Interviewer: What is the target, and what sort of site does it offer?

Designer: It is a bacterial VapC family toxin from a type II toxin-antitoxin system. The site is a largely hydrophobic patch formed mainly by helices and an exposed loop. The structures and binding changes discussed here are all computational predictions, unconfirmed by measurement.

Interviewer: The target sequence is: MSGKILLDTNAVIYALNGGLILPSADYSISIITEIELFSYSKLTDFERDNIKKLLSHFKILNISEEIKDMPIEIRKNYGIKLPDSIICATALVNDSILISNDKQLSKIDGLSVLSLENFLNE

The starting design, a 69-residue minibinder, is: EKTIKEIFEEALEKNVSMYIFTLLFFLYMLDHKLKRLREEGMEDSEEYKRAERNFNRLWAMYQKAIASQ

Backbone model:
């Protein structure tokens, strides 16, 4: 796999909980994923500090003006919750394959989605 | 001889592969967990035994990865 890879929030959490070793690729996450990870997870200070170190090897992608317009359309056309709509828009704008176990995201026009299991088995 | 912490912290500043980096990250997290459980007297617990098996498995994977460089 030589393309850009964007992990959604649940994929990151699942990989962390499962101790899943990531193959070499160009990894990114949305800033939304970083926010969700650290606001909803029960992490010790040790875990938080070292997960931040892990994520420093990822590209953390901000919400640009271009991304802002796309989540509006995704939410309206597909009924996708706002955080997921932003993550999907981020993947589209950055020409990334979205790693997600949410089958509904595959219906979004132009979005390449691969399950975490299929990605790790490649 | 370097500790797992030292190896992981050195990898932060190097351009190591994500495969090696995630191995070191989980090794460090497991090493910390094992030390905590030992301090709590839980070396006989199932949690400790699982963490130890996982550490040993990942350590072998890491050693194999660096040997093939």
């Amino acid at each position: 796999m030589s393309g850009k890879i964007l992990l959604d929030t649940n994929a990151v959490i699942y990989a962390l909980n499962g101790g899943l070793i990531l193959p070499s690729a160009d990894y990114s996450i949305s800033i939304i994923t970083e926010i969700e990870l650290f606001s909803y997870s029960k992490l010790t200070d040790f875990e938080r500090d070292n997960i931040k170190k892990l994520l420093s090897h990822f590209k953390i992608l901000n919400i640009s003006e271009e991304i802002k317009d796309m989540p509006i359309e995704i939410r309206k056309n597909y009924g996708i919750k706002l955080p997921d709509s932003i993550i999907c828009a981020t993947a589209l704008v950055n020409d990334s394959i979205l790693i997600s176990n949410d089958k509904q995201l595959s219906k979004i026009d132009g979005l390449s989605v691969l399950s975490l299991e299929n990605f790790l088995n490649e | 001889e370097k500790t797992i912490k030292e190896i992981f912290e050195e990898a932060l500043e190097k351009n190591v592969s994500m495969y090696i980096f995630t191995l070191l990250f989980f090794l460090y997290m497991l090493d910390h967990k094992l030390k905590r459980l030992r301090e709590e007297g839980m070396e006989d617990s199932e949690e400790y035994k699982r963490a130890e098996r996982n550490f040993n498995r990942l350590w072998a994977m890491y050693q194999k990865a660096i040997a093939s460089q």

How do they meet?

Designer: Mostly through the binder's second helix, which lies across the target's Leu16, the loop around Ile21 and Leu22, and a helical face running from Phe46 to His57. The binder's first helix reaches target Lys53, and its third touches Ile21.

Interviewer: What happens with F26N and Y28H together?

Designer: Both are on the second helix, where Phe26 rests against target Leu16, Gly19 and Ile21, and Tyr28 against Phe46 and Asn50. The mutant is predicted to bind far worse, so the starting design remains the parent sequence. Asn26 hydrogen-bonds to the target's Gly18 backbone, and His28 to Asn50. Those bonds probably cannot repay the lost aromatic cover at position 26, though the substitutions are not separated here.

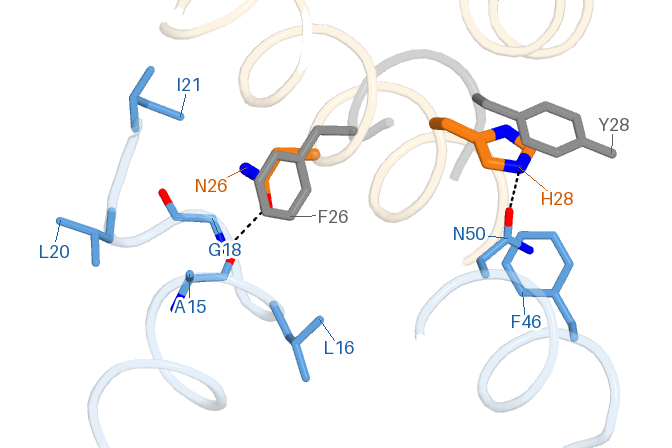
F26N and Y28H near target Leu16, Gly18, Ile21, Phe46 and Asn50, with old side chains gray, new ones orange and target residues blue. Only one of the repeated predictions is pictured each time, with dashes for its possible hydrogen bonds; the text counts only contacts that most of the models share.

Interviewer: And Y28H paired with N54R?

Designer: Tyr28 again starts against target Phe46 and Asn50, while Asn54, on the third helix, has no lasting target contact. This pair is expected to enhance affinity, and both substitutions enter the parent sequence. His28 keeps both neighbours and hydrogen-bonds to Asn50, which binder Met29 now touches too. The long Arg54 reaches the target's Gly19 backbone. Either new hydrogen bond may help, and the result points toward F26N as the earlier problem.

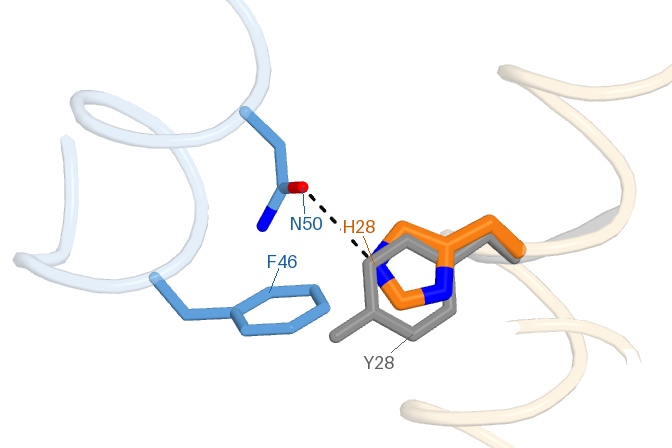
Y28H beside target Phe46 and Asn50.

Interviewer: What about T22V?

Designer: Thr22, on the second helix, touches target Ile21 and Leu22 and hydrogen-bonds to the Leu22 backbone. A large drop in affinity is expected, and the parent sequence stays. The mutant has no reliable modelled placement. Valine has nearly threonine's shape but lacks its hydroxyl, which suggests that the hydrogen bond matters.

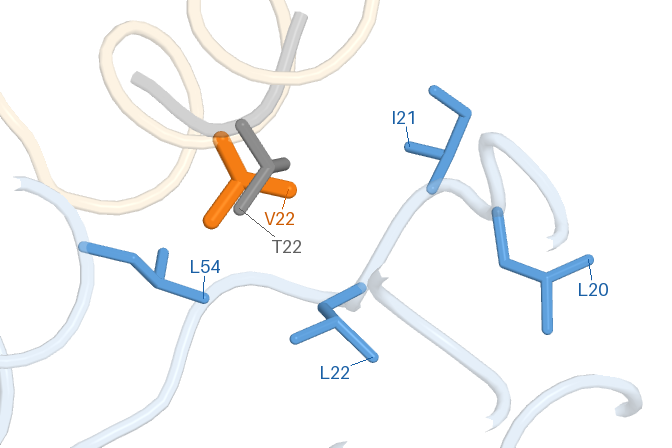
T22V among target Leu20, Ile21, Leu22 and Leu54.

Interviewer: How does E9Y fare?

Designer: Glu9, on the first helix, forms a salt bridge with target Lys53. Predicted affinity is essentially unchanged, so Glu9 is kept. Tyr9 leans against the same lysine, perhaps trading the charge pair for a comparable contact with its long hydrocarbon stem.

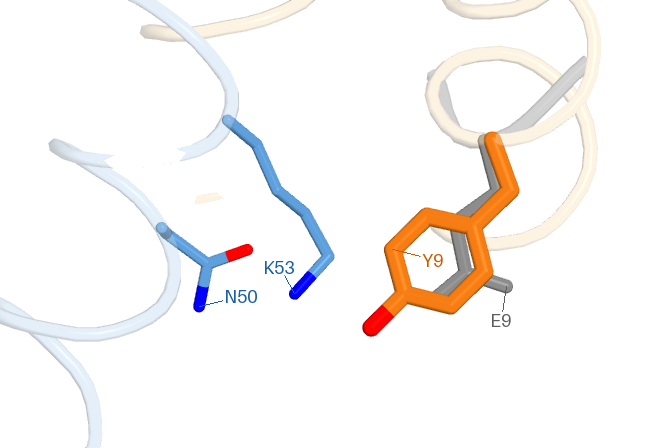
E9Y near target Asn50 and Lys53.

Interviewer: What does T22D do?

Designer: It replaces the threonine that touches target Ile21 and bonds to the Leu22 backbone. This mutant is predicted to bind much worse and is dropped. No dependable arrangement emerges. Aspartate can accept hydrogen bonds but normally cannot donate one, and burying its charge beside hydrophobic residues is probably costly.

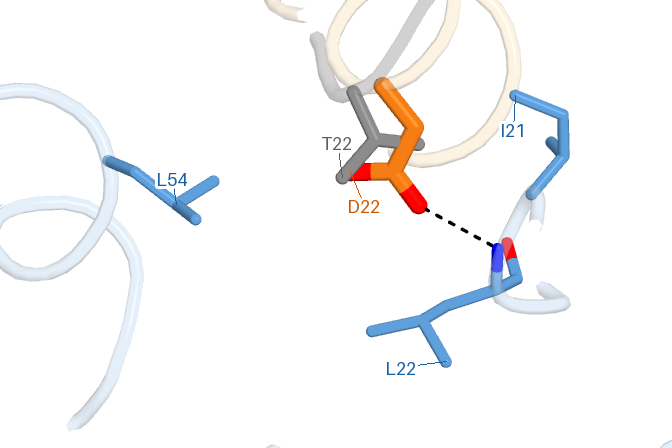
T22D near target Ile21, Leu22 and Leu54.

Interviewer: And M29Q?

Designer: Met29, on the second helix, lies against target Phe46, Glu47 and Asn50. The substitution is expected to reduce affinity sharply, so methionine stays. Gln29 only grazes Phe46 and Asn50, while binder His28 loses its hydrogen bond and Phe25 loses contact with target Ile51. A polar amide seems a poor stand-in for a greasy side chain of similar length.

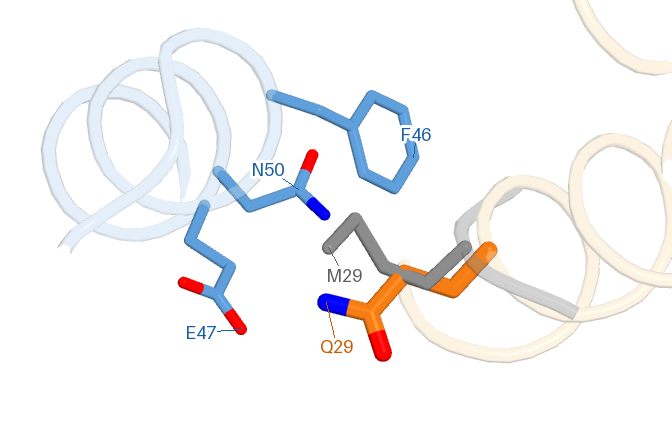
M29Q beside target Phe46, Glu47 and Asn50.

Interviewer: What comes of F21V?

Designer: Binder Phe21, also on the second helix, contacts target Leu54 and His57. The mutant is predicted to bind better and becomes the parent sequence. Val21 touches only His57, and binder Met29 loses its contact with Asn50, so the contacts do not explain the gain. Possibly a smaller hydrophobic group lets the helix settle more comfortably.

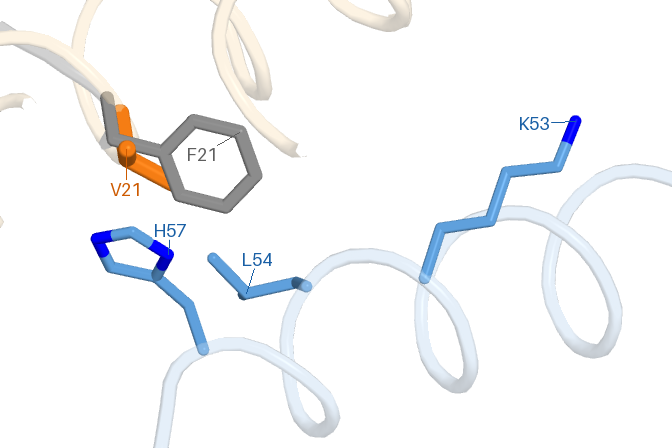
F21V near target Lys53, Leu54 and His57.

Interviewer: What about N15G?

Designer: Asn15 sits in the loop before the binder's second helix and makes no consistent target contact. Affinity is expected to fall steeply, and Asn15 is retained. The mutant cannot be placed with confidence. No lost side-chain contact accounts for this, but glycine's flexibility might loosen the loop that positions the helix.

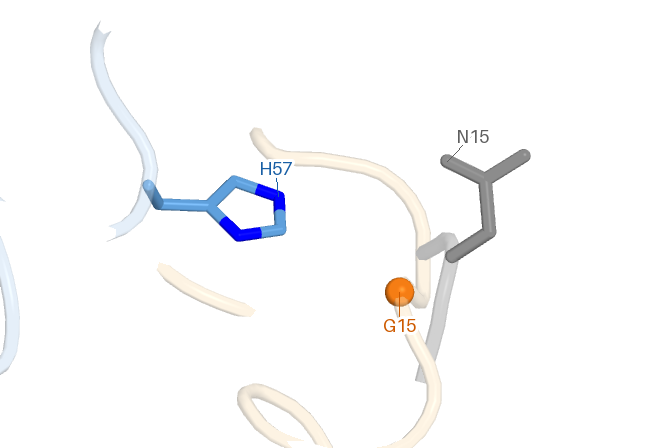
N15G overlaid on the parent's pose, with target His57.

Interviewer: And V21N?

Designer: Binder Val21 touches target His57. With asparagine there, the design is predicted to bind far worse, so valine remains. Its position on the target becomes uncertain. Since both phenylalanine and valine support a complex, this spot seems to need nonpolar character more than bulk.

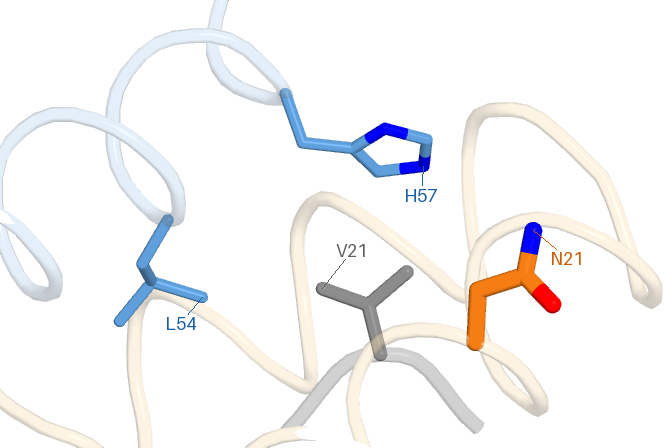
V21N overlaid on the parent's pose, near target Leu54 and His57.

Interviewer: What happens when M18Q is combined with F26T?

Designer: Met18, early in the second helix, nestles among target Leu22, Tyr27, His57 and Phe58, while Phe26 covers Leu16, Gly19 and Ile21. The pair is expected to reduce affinity greatly and is set aside. Gln18 hydrogen-bonds to the backbones of Tyr27 and His57, but Thr26 makes no lasting contact. Binder Tyr19 and Thr22 both lose their hydrogen bonds to target Leu22. Weakening two hydrophobic anchors plausibly unseats the helix, though their shares are unknown.

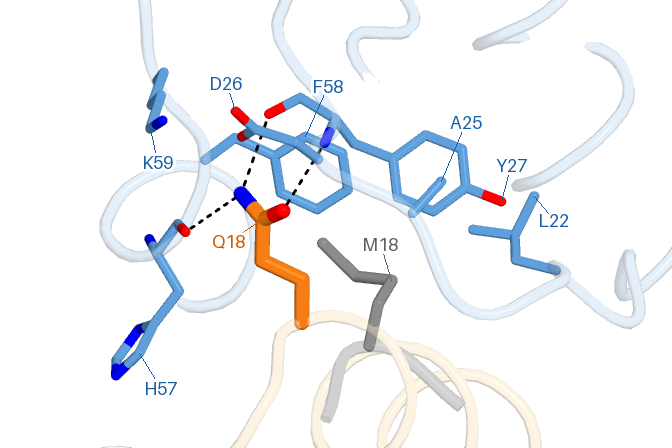
M18Q among target Leu22, Tyr27, His57 and Phe58.

Interviewer: How about H28Y with H32E?

Designer: Both histidines, on the second helix, touch target Phe46, and His28 also hydrogen-bonds to Asn50. This mutant is predicted to bind much worse, leaving the parent sequence unchanged. It yields no trustworthy docking. Tyr28 is compatible with the starting complex, so a carboxylate near Phe46 and the acidic Glu47 is suspect, but H32E is not examined alone.

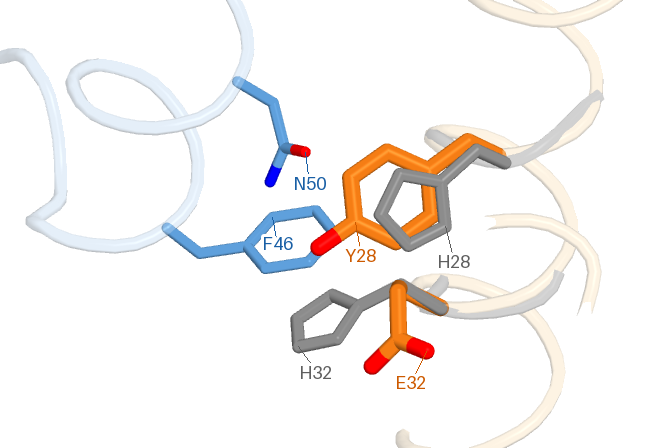
H28Y and H32E overlaid on the parent's pose, beside target Phe46 and Asn50.

Interviewer: And L23N with M29Y?

Designer: On the same helix, Leu23 contacts target Ile21, and Met29 contacts Phe46 and Glu47. A large loss of affinity is expected, and neither substitution is kept. The binding arrangement is unresolved. Asparagine may cover Ile21 poorly, and a rigid tyrosine may not fit where methionine bends. Either could be responsible.

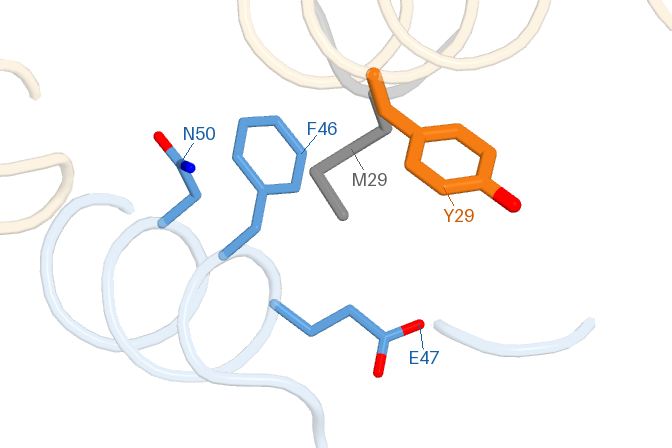
M29Y overlaid on the parent's pose, near target Phe46, Glu47 and Asn50.

Interviewer: What do T22E and F26L do together?

Designer: Thr22 bonds to the target's Leu22 backbone, and both it and Phe26 touch Ile21. The mutant is predicted to bind far worse and is discarded. The binder shifts, with Glu22 merely brushing target Pro83 and Leu26 brushing Leu82. Binder Arg54 and Leu58 lose their holds on the target loop. As with aspartate, a charge at position 22 probably suits this patch badly, though the smaller residue at 26 may contribute.

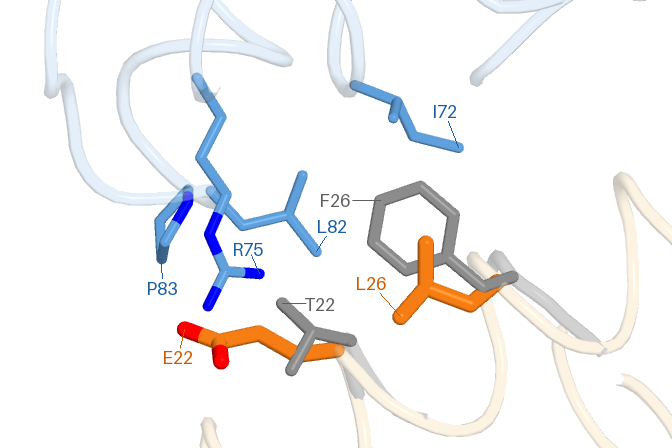
T22E and F26L, with the old binder overlaid on the new pose, near target Ile72, Arg75, Leu82 and Pro83.

Interviewer: What about F26I with L58Y?

Designer: Phe26 spans target Leu16, Gly19 and Ile21, and Leu58, on the third helix, also touches Ile21. Together they are expected to reduce affinity heavily, so the parent sequence stands. Ile26 reaches only target Gly18. Tyr58 keeps Ile21 and hydrogen-bonds to the Gly18 backbone, but binder Arg54 switches from Gly19 to Asn17, and Thr22 lets go of Leu22. The binder seems to sit differently on the loop, and either substitution could cause that.

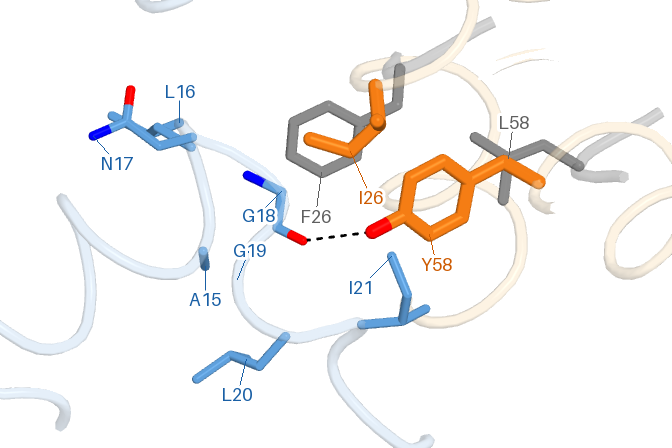
F26I and L58Y along the target stretch from Ala15 to Ile21.

Interviewer: And M18L?

Designer: Met18 sits among target Leu22, Tyr27, His57 and Phe58. The leucine mutant is predicted to bind much worse, so methionine is retained. Leu18 keeps the aromatic neighbours but misses Leu22, and binder Tyr19 and Thr22 lose their hydrogen bonds to that residue, as in the mutant containing Gln18. Hydrophobicity alone appears insufficient, and methionine's slender, flexible shape may let the helix approach the loop.

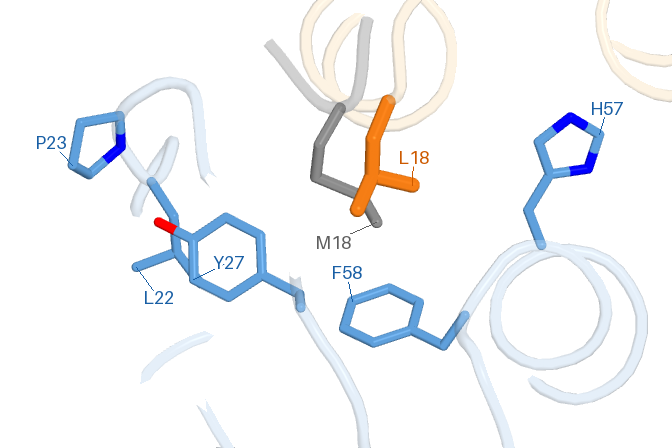
M18L among target Leu22, Pro23, Tyr27, His57 and Phe58.

Interviewer: What does L23E do?

Designer: Binder Leu23 rests against target Ile21. Glutamate is expected to reduce affinity substantially and is not carried forward. No convincing complex results. A charge probably makes poor cover for the isoleucine, which fits the mutant containing Asn23 too.

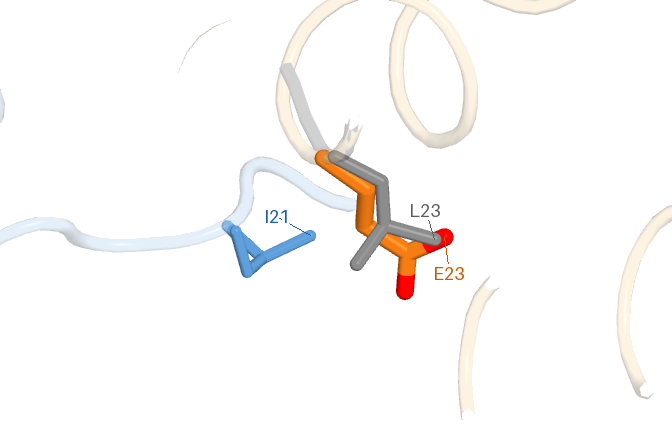
L23E overlaid on the parent's pose, beside target Ile21.

Interviewer: Which design is best overall?

Designer: The one carrying F21V, Y28H and N54R. It is predicted to bind far better than the starting design, with a confidently modelled interface. Its sequence is: EKTIKEIFEEALEKNVSMYIVTLLFFLHMLDHKLKRLREEGMEDSEEYKRAERRFNRLWAMYQKAIASQ

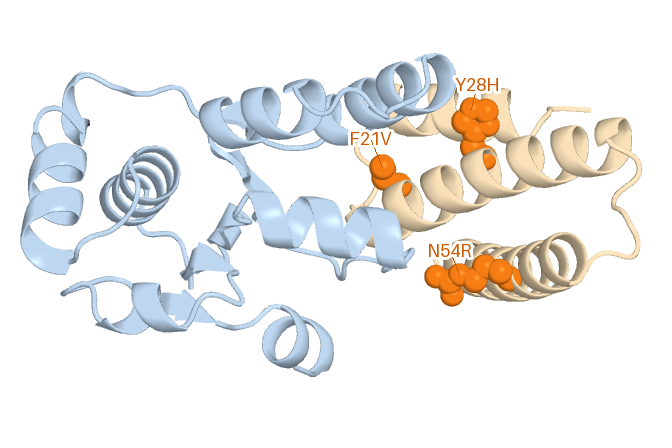
The final complex, with the target pale blue, the binder pale orange and the side chains that differ from the start as orange spheres.

Interviewer: So what does this target want from a binder?

Designer: The predictions favor a hydrophobic helix held against the target loop by hydrogen bonds to the Leu22 backbone, one from the binder's Tyr19 backbone and one from Thr22. Around these, they favor flexible methionines at binder positions 18 and 29, a small nonpolar residue at 21, and leucine at 23 against target Ile21. Binder Phe25, never varied, covers target Leu16, Ile51 and Leu54. Phe26 looks worth keeping, although its replacements all come in pairs. At the edges, His28 and Arg54 are favored together, reaching target Asn50 and Gly19, while position 9 accepts glutamate or tyrosine.

The predictions argue against removing the hydroxyl at binder position 22, putting polar or charged groups on the hydrophobic patch, branching the side chain at 18, or placing glycine at 15. New hydrogen bonds appear useful only when the central packing survives.